Engineer: A phenylalanine on a helix offers its ring at this site on the CoA-binding protein from Calditrichota bacterium.

The target sequence is: MVIMKKVNENIDFVLREYRTIAVVGLSPNPDRASNSVAKKMQRKGYKVIPVNPGQDEILGEKCYPSLLDIPEKVDLVNVFRPAEVTEPIAEQAVQIGAKGLWLQLGIINDKAAQIALAGGLDVVMDRCWSIEFNFLKEEEPKLQ

Our 64-residue minibinder starts as: EDEEDEDEEDIFEFAEDIVQMIKDALKQNFKNEEDIKKRRKEYKEDFAKRSGNPRFRRFFLKLL

Modelled complex:
């Protein structure tokens, strides 16, 4: 899994396999992209853990002020924050043992990507999870 | 593989969602008009190329 990782190399694998997603910068406002993308994750059967310091609950899930406060396993850290603040978020994703880091469309920080890659994570950058999910061509049962 | 087209409304909705996400990303994450123009062109070309559906591609290119 971690042998030959490059940015945006394993998008389909990330979509299929990383089912518990911490969404950093998830807004409670349904007009915001972070809200609509996270809602789609839920509708498709993914576990969403909101991370937003100013909120107690978003989309029916308990909201945590930081990644470090999450008391359960996280597969994917999905980020809707300005590129300038993503380096510490990447460090935290490594620290909590996440398997992937996803910087949403328009969020580009090569240093944050390098931090996550050095920590063994799959990295997706400058892509929208919802868009990439729609391009995913097949759904495979895990218990086949 | 799934090469089948959805009905026409699903294709239009998908293209409109992508366009809206691109517009939001450009507005929120880029500071100057040169960067915005460059990124819009890159996103337009990338998403048009990635679709295996010619109806999506034609509709999407009209919107963006």
């Amino acid at each position: 899994m971690v042998i030959m990782k490059k940015v945006n190399e394993n998008i389909d694998f990330v979509l299929r396999e990383y089912r518990t997603i911490a969404v950093v910068g998830l807004s409670p406002n349904p007009d915001r992209a972070s809200n609509s993308v996270a809602k789609k994750m839920q509708r498709k059967g993914y576990k969403v853990i909101p991370v937003n310091p100013g909120q107690d609950e978003i989309l029916g899930e308990k909201c945590y002020p930081s990644l470090l406060d999450i008391p359960e396993k996280v597969d994917l850290v999905n980020v809707f924050r300005p590129a300038e603040v993503t380096e510490p978020i990447a460090e935290q994703a490594v620290q909590i043992g996440a398997k992937g880091l996803w910087l949403q469309l328009g969020i580009i920080n090569d240093k944050a990507a390098q931090i996550a890659l050095a920590g063994g994570l799959d990295v997706v950058m400058d892509r929208c999870w919802s868009i990439e999910f729609n391009f995913l061509k097949e759904e495979e049962p895990k218990l086949q | 593989e799934d090469e089948e087209d959805e009905d026409e409304e699903d294709i239009f909705e998908f293209a409109e969602d992508i366009v809206q996400m691109i517009k939001d990303a450009l507005k929120q994450n880029f500071k100057n008009e040169e960067d915005i123009k460059k990124r819009r062109k890159e996103y337009k070309e990338d998403f048009a190329k990635r679709s295996g559906n010619p109806r999506f591609r034609r509709f999407f290119l009209k919107l963006l």

Analyst: Every structure and outcome here is predicted, not measured. That ring is target Phe135, and the binder meets the site with two helices and a loop.

Engineer: In the binder, Ala25 rests on target Leu105, Arg39 pairs with target Asp126, and Phe47 covers target Ile131 and Phe135. How does A25R+R39T+F47L look for binding?

Analyst: Poor; predicted binding deteriorates sharply. No reliable pose emerges. Crowding at position 25, a lost salt bridge and a missing ring could each contribute.

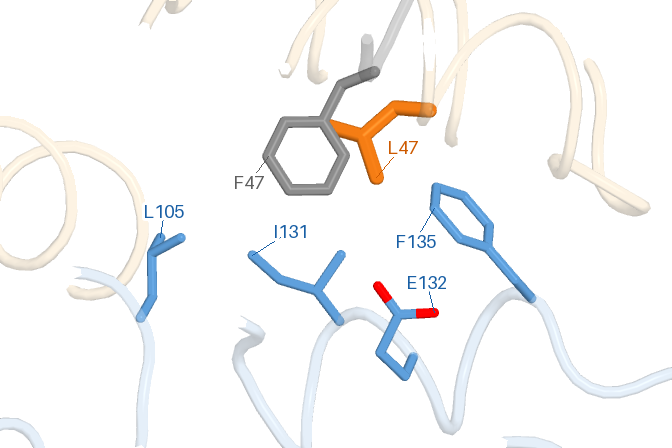
F47L near target Leu105, Ile131, Glu132 and Phe135, with the old side chain gray, the new orange and target residues blue. Here and below, any dashes link polar atoms that lie close in one sampled model; only those that persist from model to model count as bonds in the text.

Engineer: Binder Phe14 touches target Asn134 and Phe135, and loop residue Phe30 touches target Gly106. Does F14M+F30N improve recognition?

Analyst: No, predicted recognition worsens. The binder's placement becomes uncertain, perhaps because one or both rings help seat it.

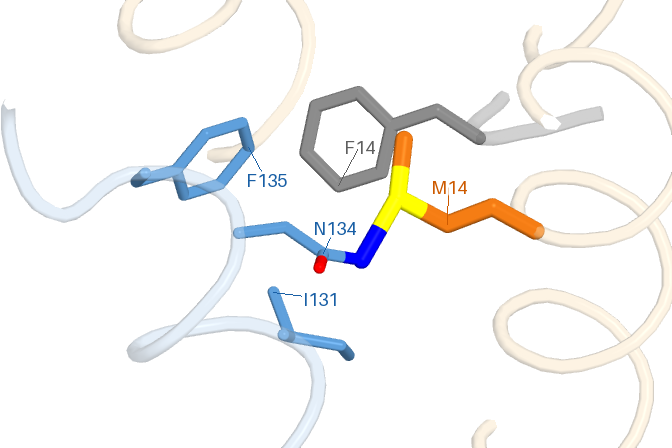
F14M beside target Ile131, Asn134 and Phe135.

Engineer: Can I18W+F30M+R39F be regarded as beneficial? Binder Ile18 lies against target Ile131 and Phe135, while the other two meet target Gly106 and Asp126.

Analyst: No, it is computed to be highly detrimental. Without a dependable pose, I can only suspect oversized tryptophan or the lost charge pair.

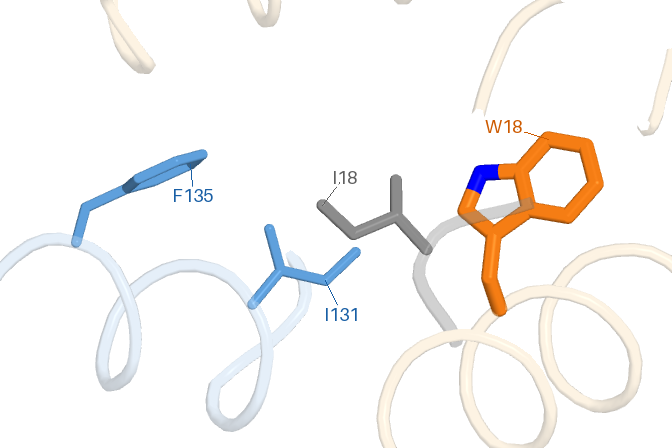
I18W beside target Ile131 and Phe135.

Engineer: Binder Tyr43 leans on target Leu105 and hydrogen-bonds to target Asp126 and Gly106's backbone. Binder Arg50 pairs with target Glu132 and touches Phe135, though close to the target's positive Arg127. Would dropping Y43N+R50L mean missing a better binder?

Analyst: No, drop it; predicted binding declines steeply. The pose is unresolved. Asparagine probably lacks tyrosine's reach, and leucine cannot form a salt bridge.

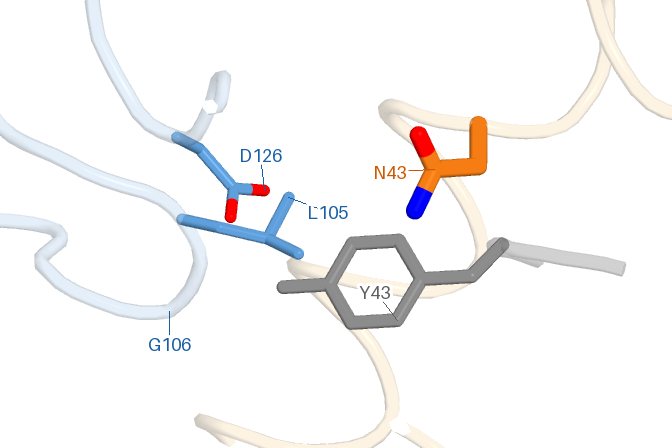
Y43N laid onto the earlier pose, with target Leu105, Gly106 and Asp126.

Engineer: Neither binder Glu3, in the opening loop, nor Asp24, in helix 1, has a steady target partner. True or false: E3V+D24E strengthens binding.

Analyst: True, predicted binding improves greatly, and this replaces the start as the current lead. Val3 stays unengaged, but Glu24 lies against target Arg32 and Ala33, with a salt bridge to the first and a hydrogen bond to the second's backbone. Its extra methylene plausibly supplies the reach, though the replacements aren't separated.

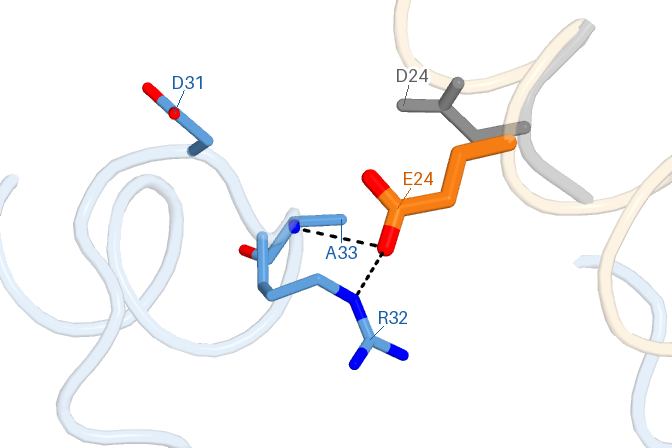
D24E beside target Asp31, Arg32 and Ala33.

Engineer: Binder Phe14 now also touches target Ile131. Binder Asn29 hydrogen-bonds to target Leu105's backbone, and Arg50 still pairs with target Glu132. How does F14W+N29Y+R50M look?

Analyst: Poor; modelled binding falls far below the current lead's. There is no trustworthy pose, but added bulk and lost polar partners are possible causes.

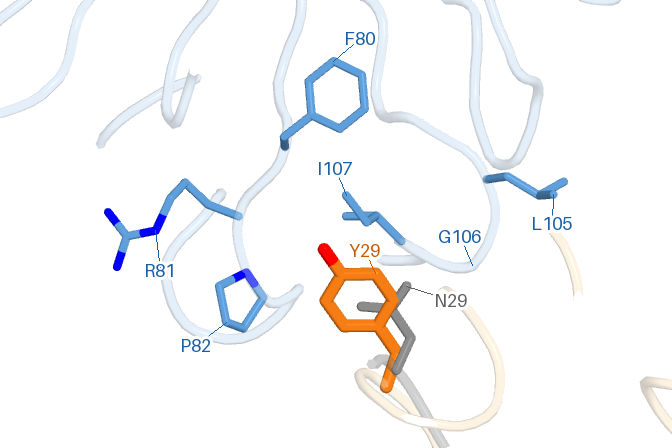
N29Y near target Phe80, Arg81, Pro82, Leu105, Gly106 and Ile107.

Engineer: Binder Asp2 has no steady contact, and Ile22 in helix 1 only grazes target Leu105. Does D2H+I22V improve recognition?

Analyst: No; predicted recognition is about the same, so the current lead stays. His2 remains free and Val22 still grazes, suggesting both positions are peripheral.

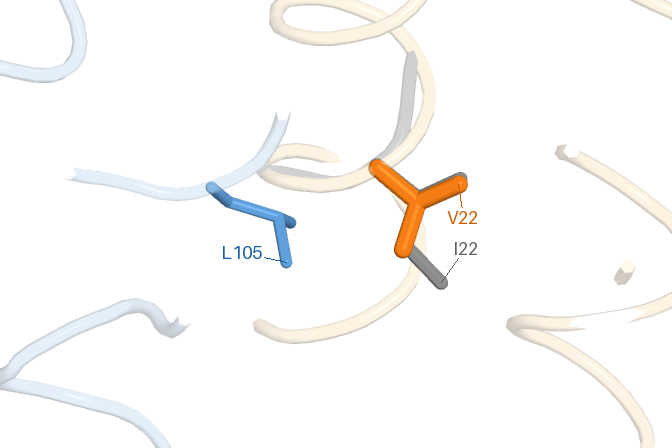
I22V beside target Leu105.

Engineer: Glu1 and Glu6, at the binder's N-terminal end, also lack lasting contacts. Can E1M+E6M be regarded as beneficial?

Analyst: No, it is predicted to be inconsequential, and isn't kept. Met1 brushes target Asn134 and Leu136, while Met6 stays free. Binder Val3 and Ile18 gain target Phe135, and Phe14 loses target Ile131, changes that may offset each other.

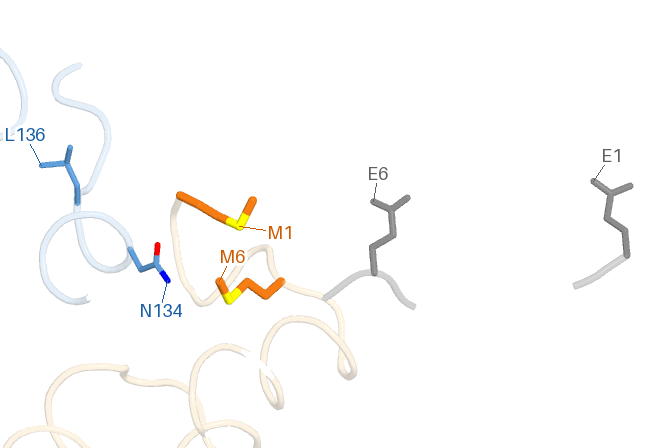
E1M+E6M with target Asn134 and Leu136, the old binder laid onto the new pose.

Engineer: Binder Gln20 in helix 1 has no steady partner, and Phe47 in helix 2 covers target Ile131 and Phe135. I'm tempted to drop Q20R+F47Y. Would I miss a better binder?

Analyst: Yes, keep it; it is predicted to bind better and becomes the current lead. Arg20 finds no partner and Tyr47 touches the same pair, so the contacts don't explain the gain.

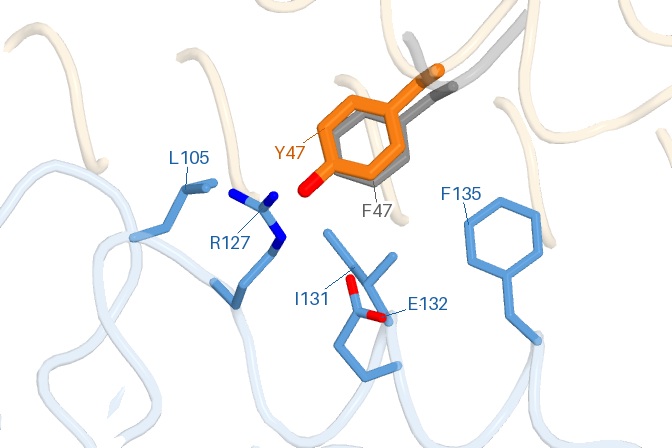
F47Y near target Leu105, Arg127, Ile131, Glu132 and Phe135.

Engineer: True or false: Y43L+Y47L strengthens binding. It replaces the tyrosine bonded to target Gly106 and Asp126, and the one on target Ile131 and Phe135.

Analyst: False; predicted binding gets much weaker. Leu47 keeps both partners, but Leu43 retains only target Leu105. The pose shifts, and binder Met21 loses target Ile131. The missing hydrogen bonds are a likely contributor.

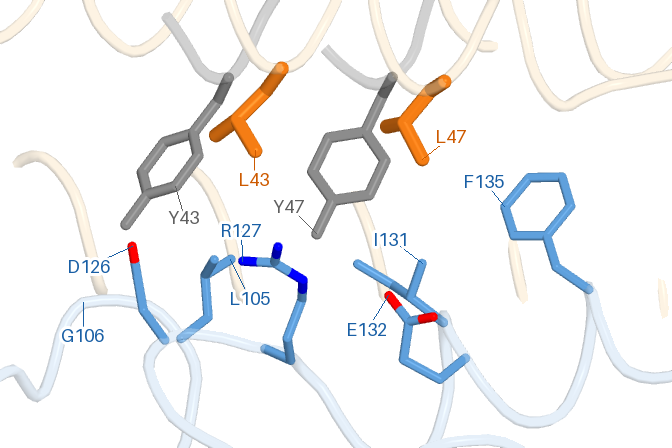
Y43L+Y47L with target Leu105, Gly106, Asp126, Ile131 and Phe135.

Engineer: Binder Asn29 bonds to target Leu105's backbone and, like Phe30, touches target Gly106. How does N29Y+F30S look?

Analyst: Poor; predicted binding deteriorates. Tyr29 spreads over target Gly106, Ile107 and Ile108 without that bond, and Ser30 disengages. The binder shifts, moving Phe14 onto target Lys40 and pairing Asp10 with target Arg43 and Lys44. These new contacts apparently don't repay the losses.

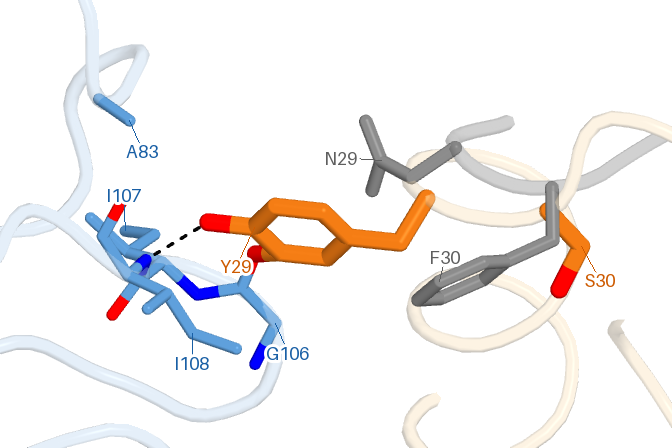
N29Y+F30S with target Ala83, Gly106, Ile107 and Ile108, the old binder laid onto the new pose.

Engineer: Does N29D+F30W+S51N improve recognition? It changes the same pair plus binder Ser51 in helix 2, which skims target Phe135.

Analyst: No, modelled recognition worsens greatly. The binder sits differently, with Asp29 pairing with target Lys44, Trp30 on target Ile131, Asn134 and Phe135, and Asn51 free. Positions 29 and 30 may help set its orientation.

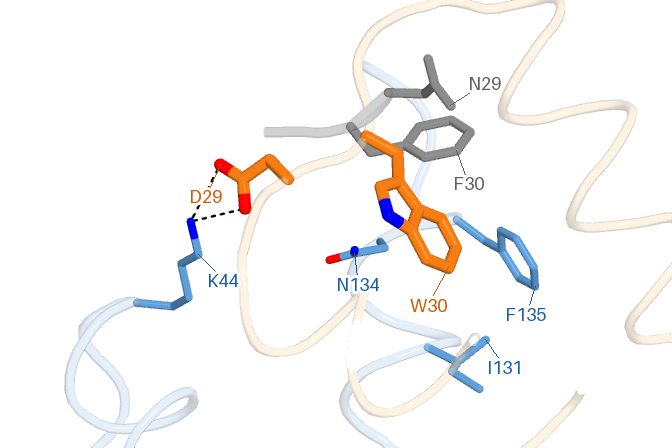
N29D+F30W with target Lys44, Ile131, Asn134 and Phe135, the old binder laid onto the new pose.

Engineer: Binder Phe14 covers target Ile131, Asn134 and Phe135, and Glu24 holds target Arg32 and Ala33. Is F14H+E24L beneficial for engagement?

Analyst: No, it is predicted to be detrimental. His14 hydrogen-bonds to target Asn134 but loses Ile131, and Leu24 merely touches target Ala33. Reduced nonpolar packing, Glu24's lost polar bonds, or both could be responsible.

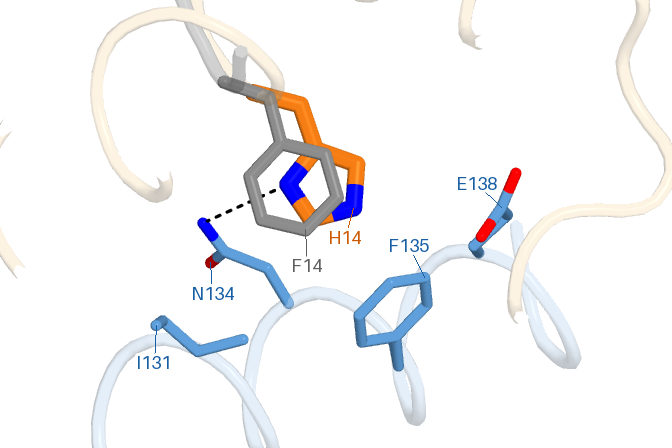
F14H near target Ile131, Asn134, Phe135 and Glu138.

Engineer: F14N+F30P removes that same ring and the one on target Gly106. Would dropping this design cost us a better binder?

Analyst: No, drop it; expected binding declines sharply. Asn14 holds only target Asn134, and Pro30 has no steady contact. The pose shifts, and binder Glu24 loses its salt bridge and backbone bond. Asn14's new hydrogen bond seems a poor exchange for aromatic packing.

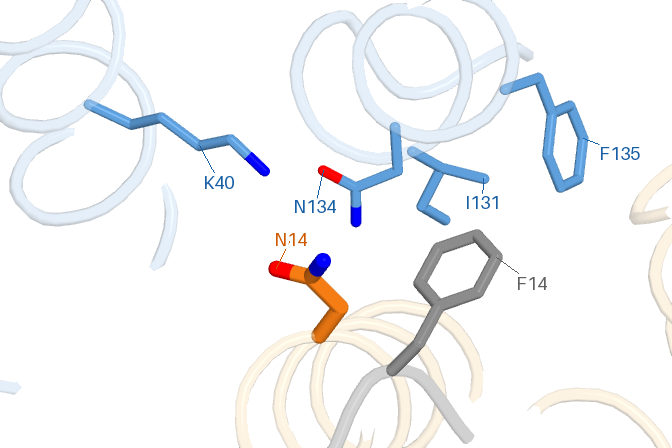
F14N near target Lys40, Ile131, Asn134 and Phe135.

Engineer: Binder Phe14 and Tyr47 share target Ile131 and Phe135, while Tyr43 bonds to target Gly106 and Asp126. True or false: F14M+Y43F+Y47E strengthens binding.

Analyst: False; computed binding gets far weaker. Met14 disengages, Phe43 keeps only target Leu105, and Glu47 sits near target Glu132. Charge repulsion probably compounds the lost packing and hydrogen bonds.

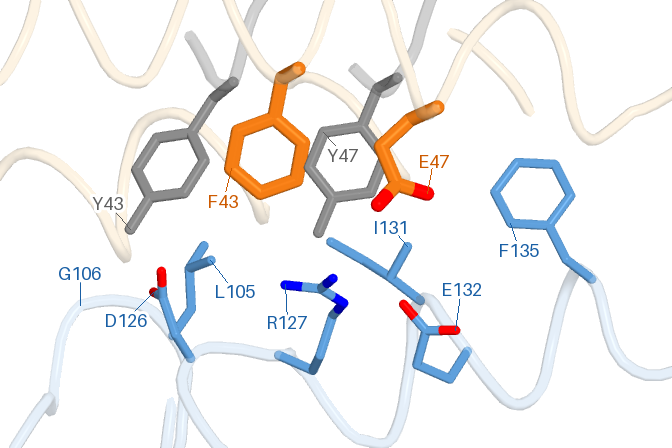
Y43F+Y47E with target Leu105, Gly106, Asp126, Ile131, Glu132 and Phe135.

Engineer: How does F30A+Y43F+Y47N look? It changes those two tyrosines and the loop ring on target Gly106.

Analyst: Poor; predicted binding deteriorates severely. In a shifted pose, Ala30 loses contact, Phe43 again makes no hydrogen bonds, and Asn47 scarcely reaches target Ile131 and Phe135. The missing hydroxyl may matter, but so may the smaller side chains.

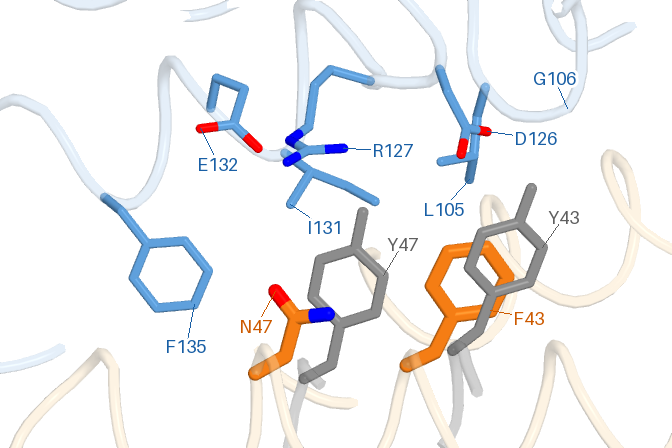
Y43F+Y47N with target Leu105, Gly106, Asp126, Ile131 and Phe135.

Engineer: Binder Glu1, Asp2 and, in helix 1, Asp17 have no steady target partners. Does E1M+D2H+D17E improve recognition?

Analyst: Yes, predicted recognition improves, making this the current lead. Glu17 forms a salt bridge with target Lys40 and hydrogen bonds with target Ser130 and Asn134. Met1 and His2 stay free, and each appears in an earlier neutral design, so glutamate's longer reach is the likeliest cause, though it isn't isolated.

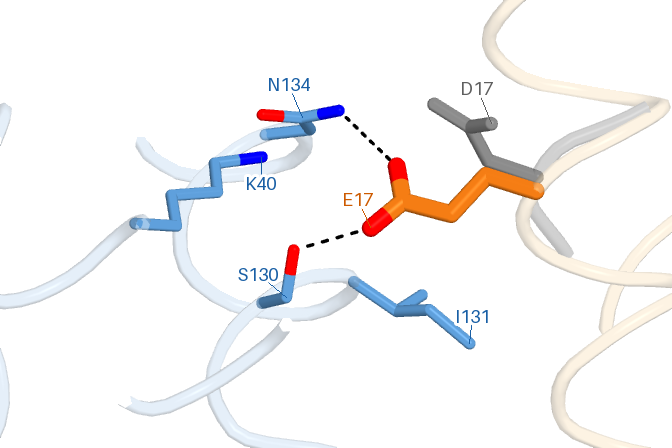
D17E near target Lys40, Ser130, Ile131 and Asn134.

Engineer: Which design is best overall?

Analyst: That one, carrying E1M+D2H+E3V+D17E+Q20R+D24E+F47Y. Its interface is confidently modelled, and it is predicted to bind far better than the start.

Its sequence is: MHVEDEDEEDIFEFAEEIVRMIKEALKQNFKNEEDIKKRRKEYKEDYAKRSGNPRFRRFFLKLL

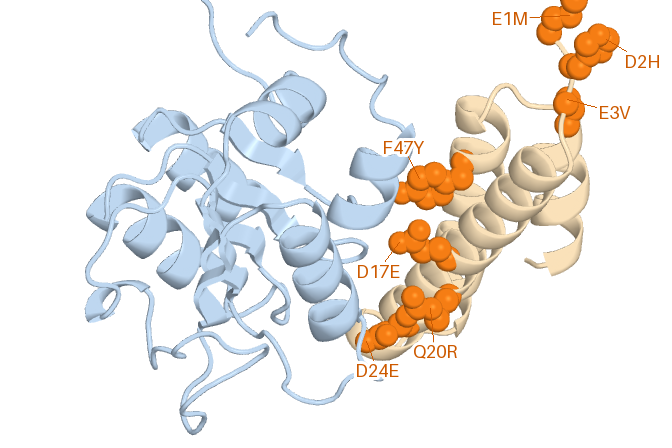
The final complex, with the target pale blue, the binder pale orange and side chains that differ from the start as orange spheres.

Engineer: What does this target want from a binder?

Analyst: The predictions favor nonpolar cover for target Ile131 and Phe135, supplied by rings at binder positions 14 and 47, alongside Ile18 and Met21. Around target Leu105, Gly106 and Asp126, they favor keeping the binder's hydrogen-bonding Tyr43 and Asn29, small Ala25 and aromatic Phe30. Glutamates at binder positions 17 and 24 reach target Lys40 and Arg32 where aspartates don't, and binder Arg50 pairs with target Glu132.

They disfavor designs that trade the interface rings for smaller or charged side chains, remove Tyr43's hydroxyl, or add bulk at binder positions 18, 25 or 29. Every design combines replacements, so each single-position preference remains an inference.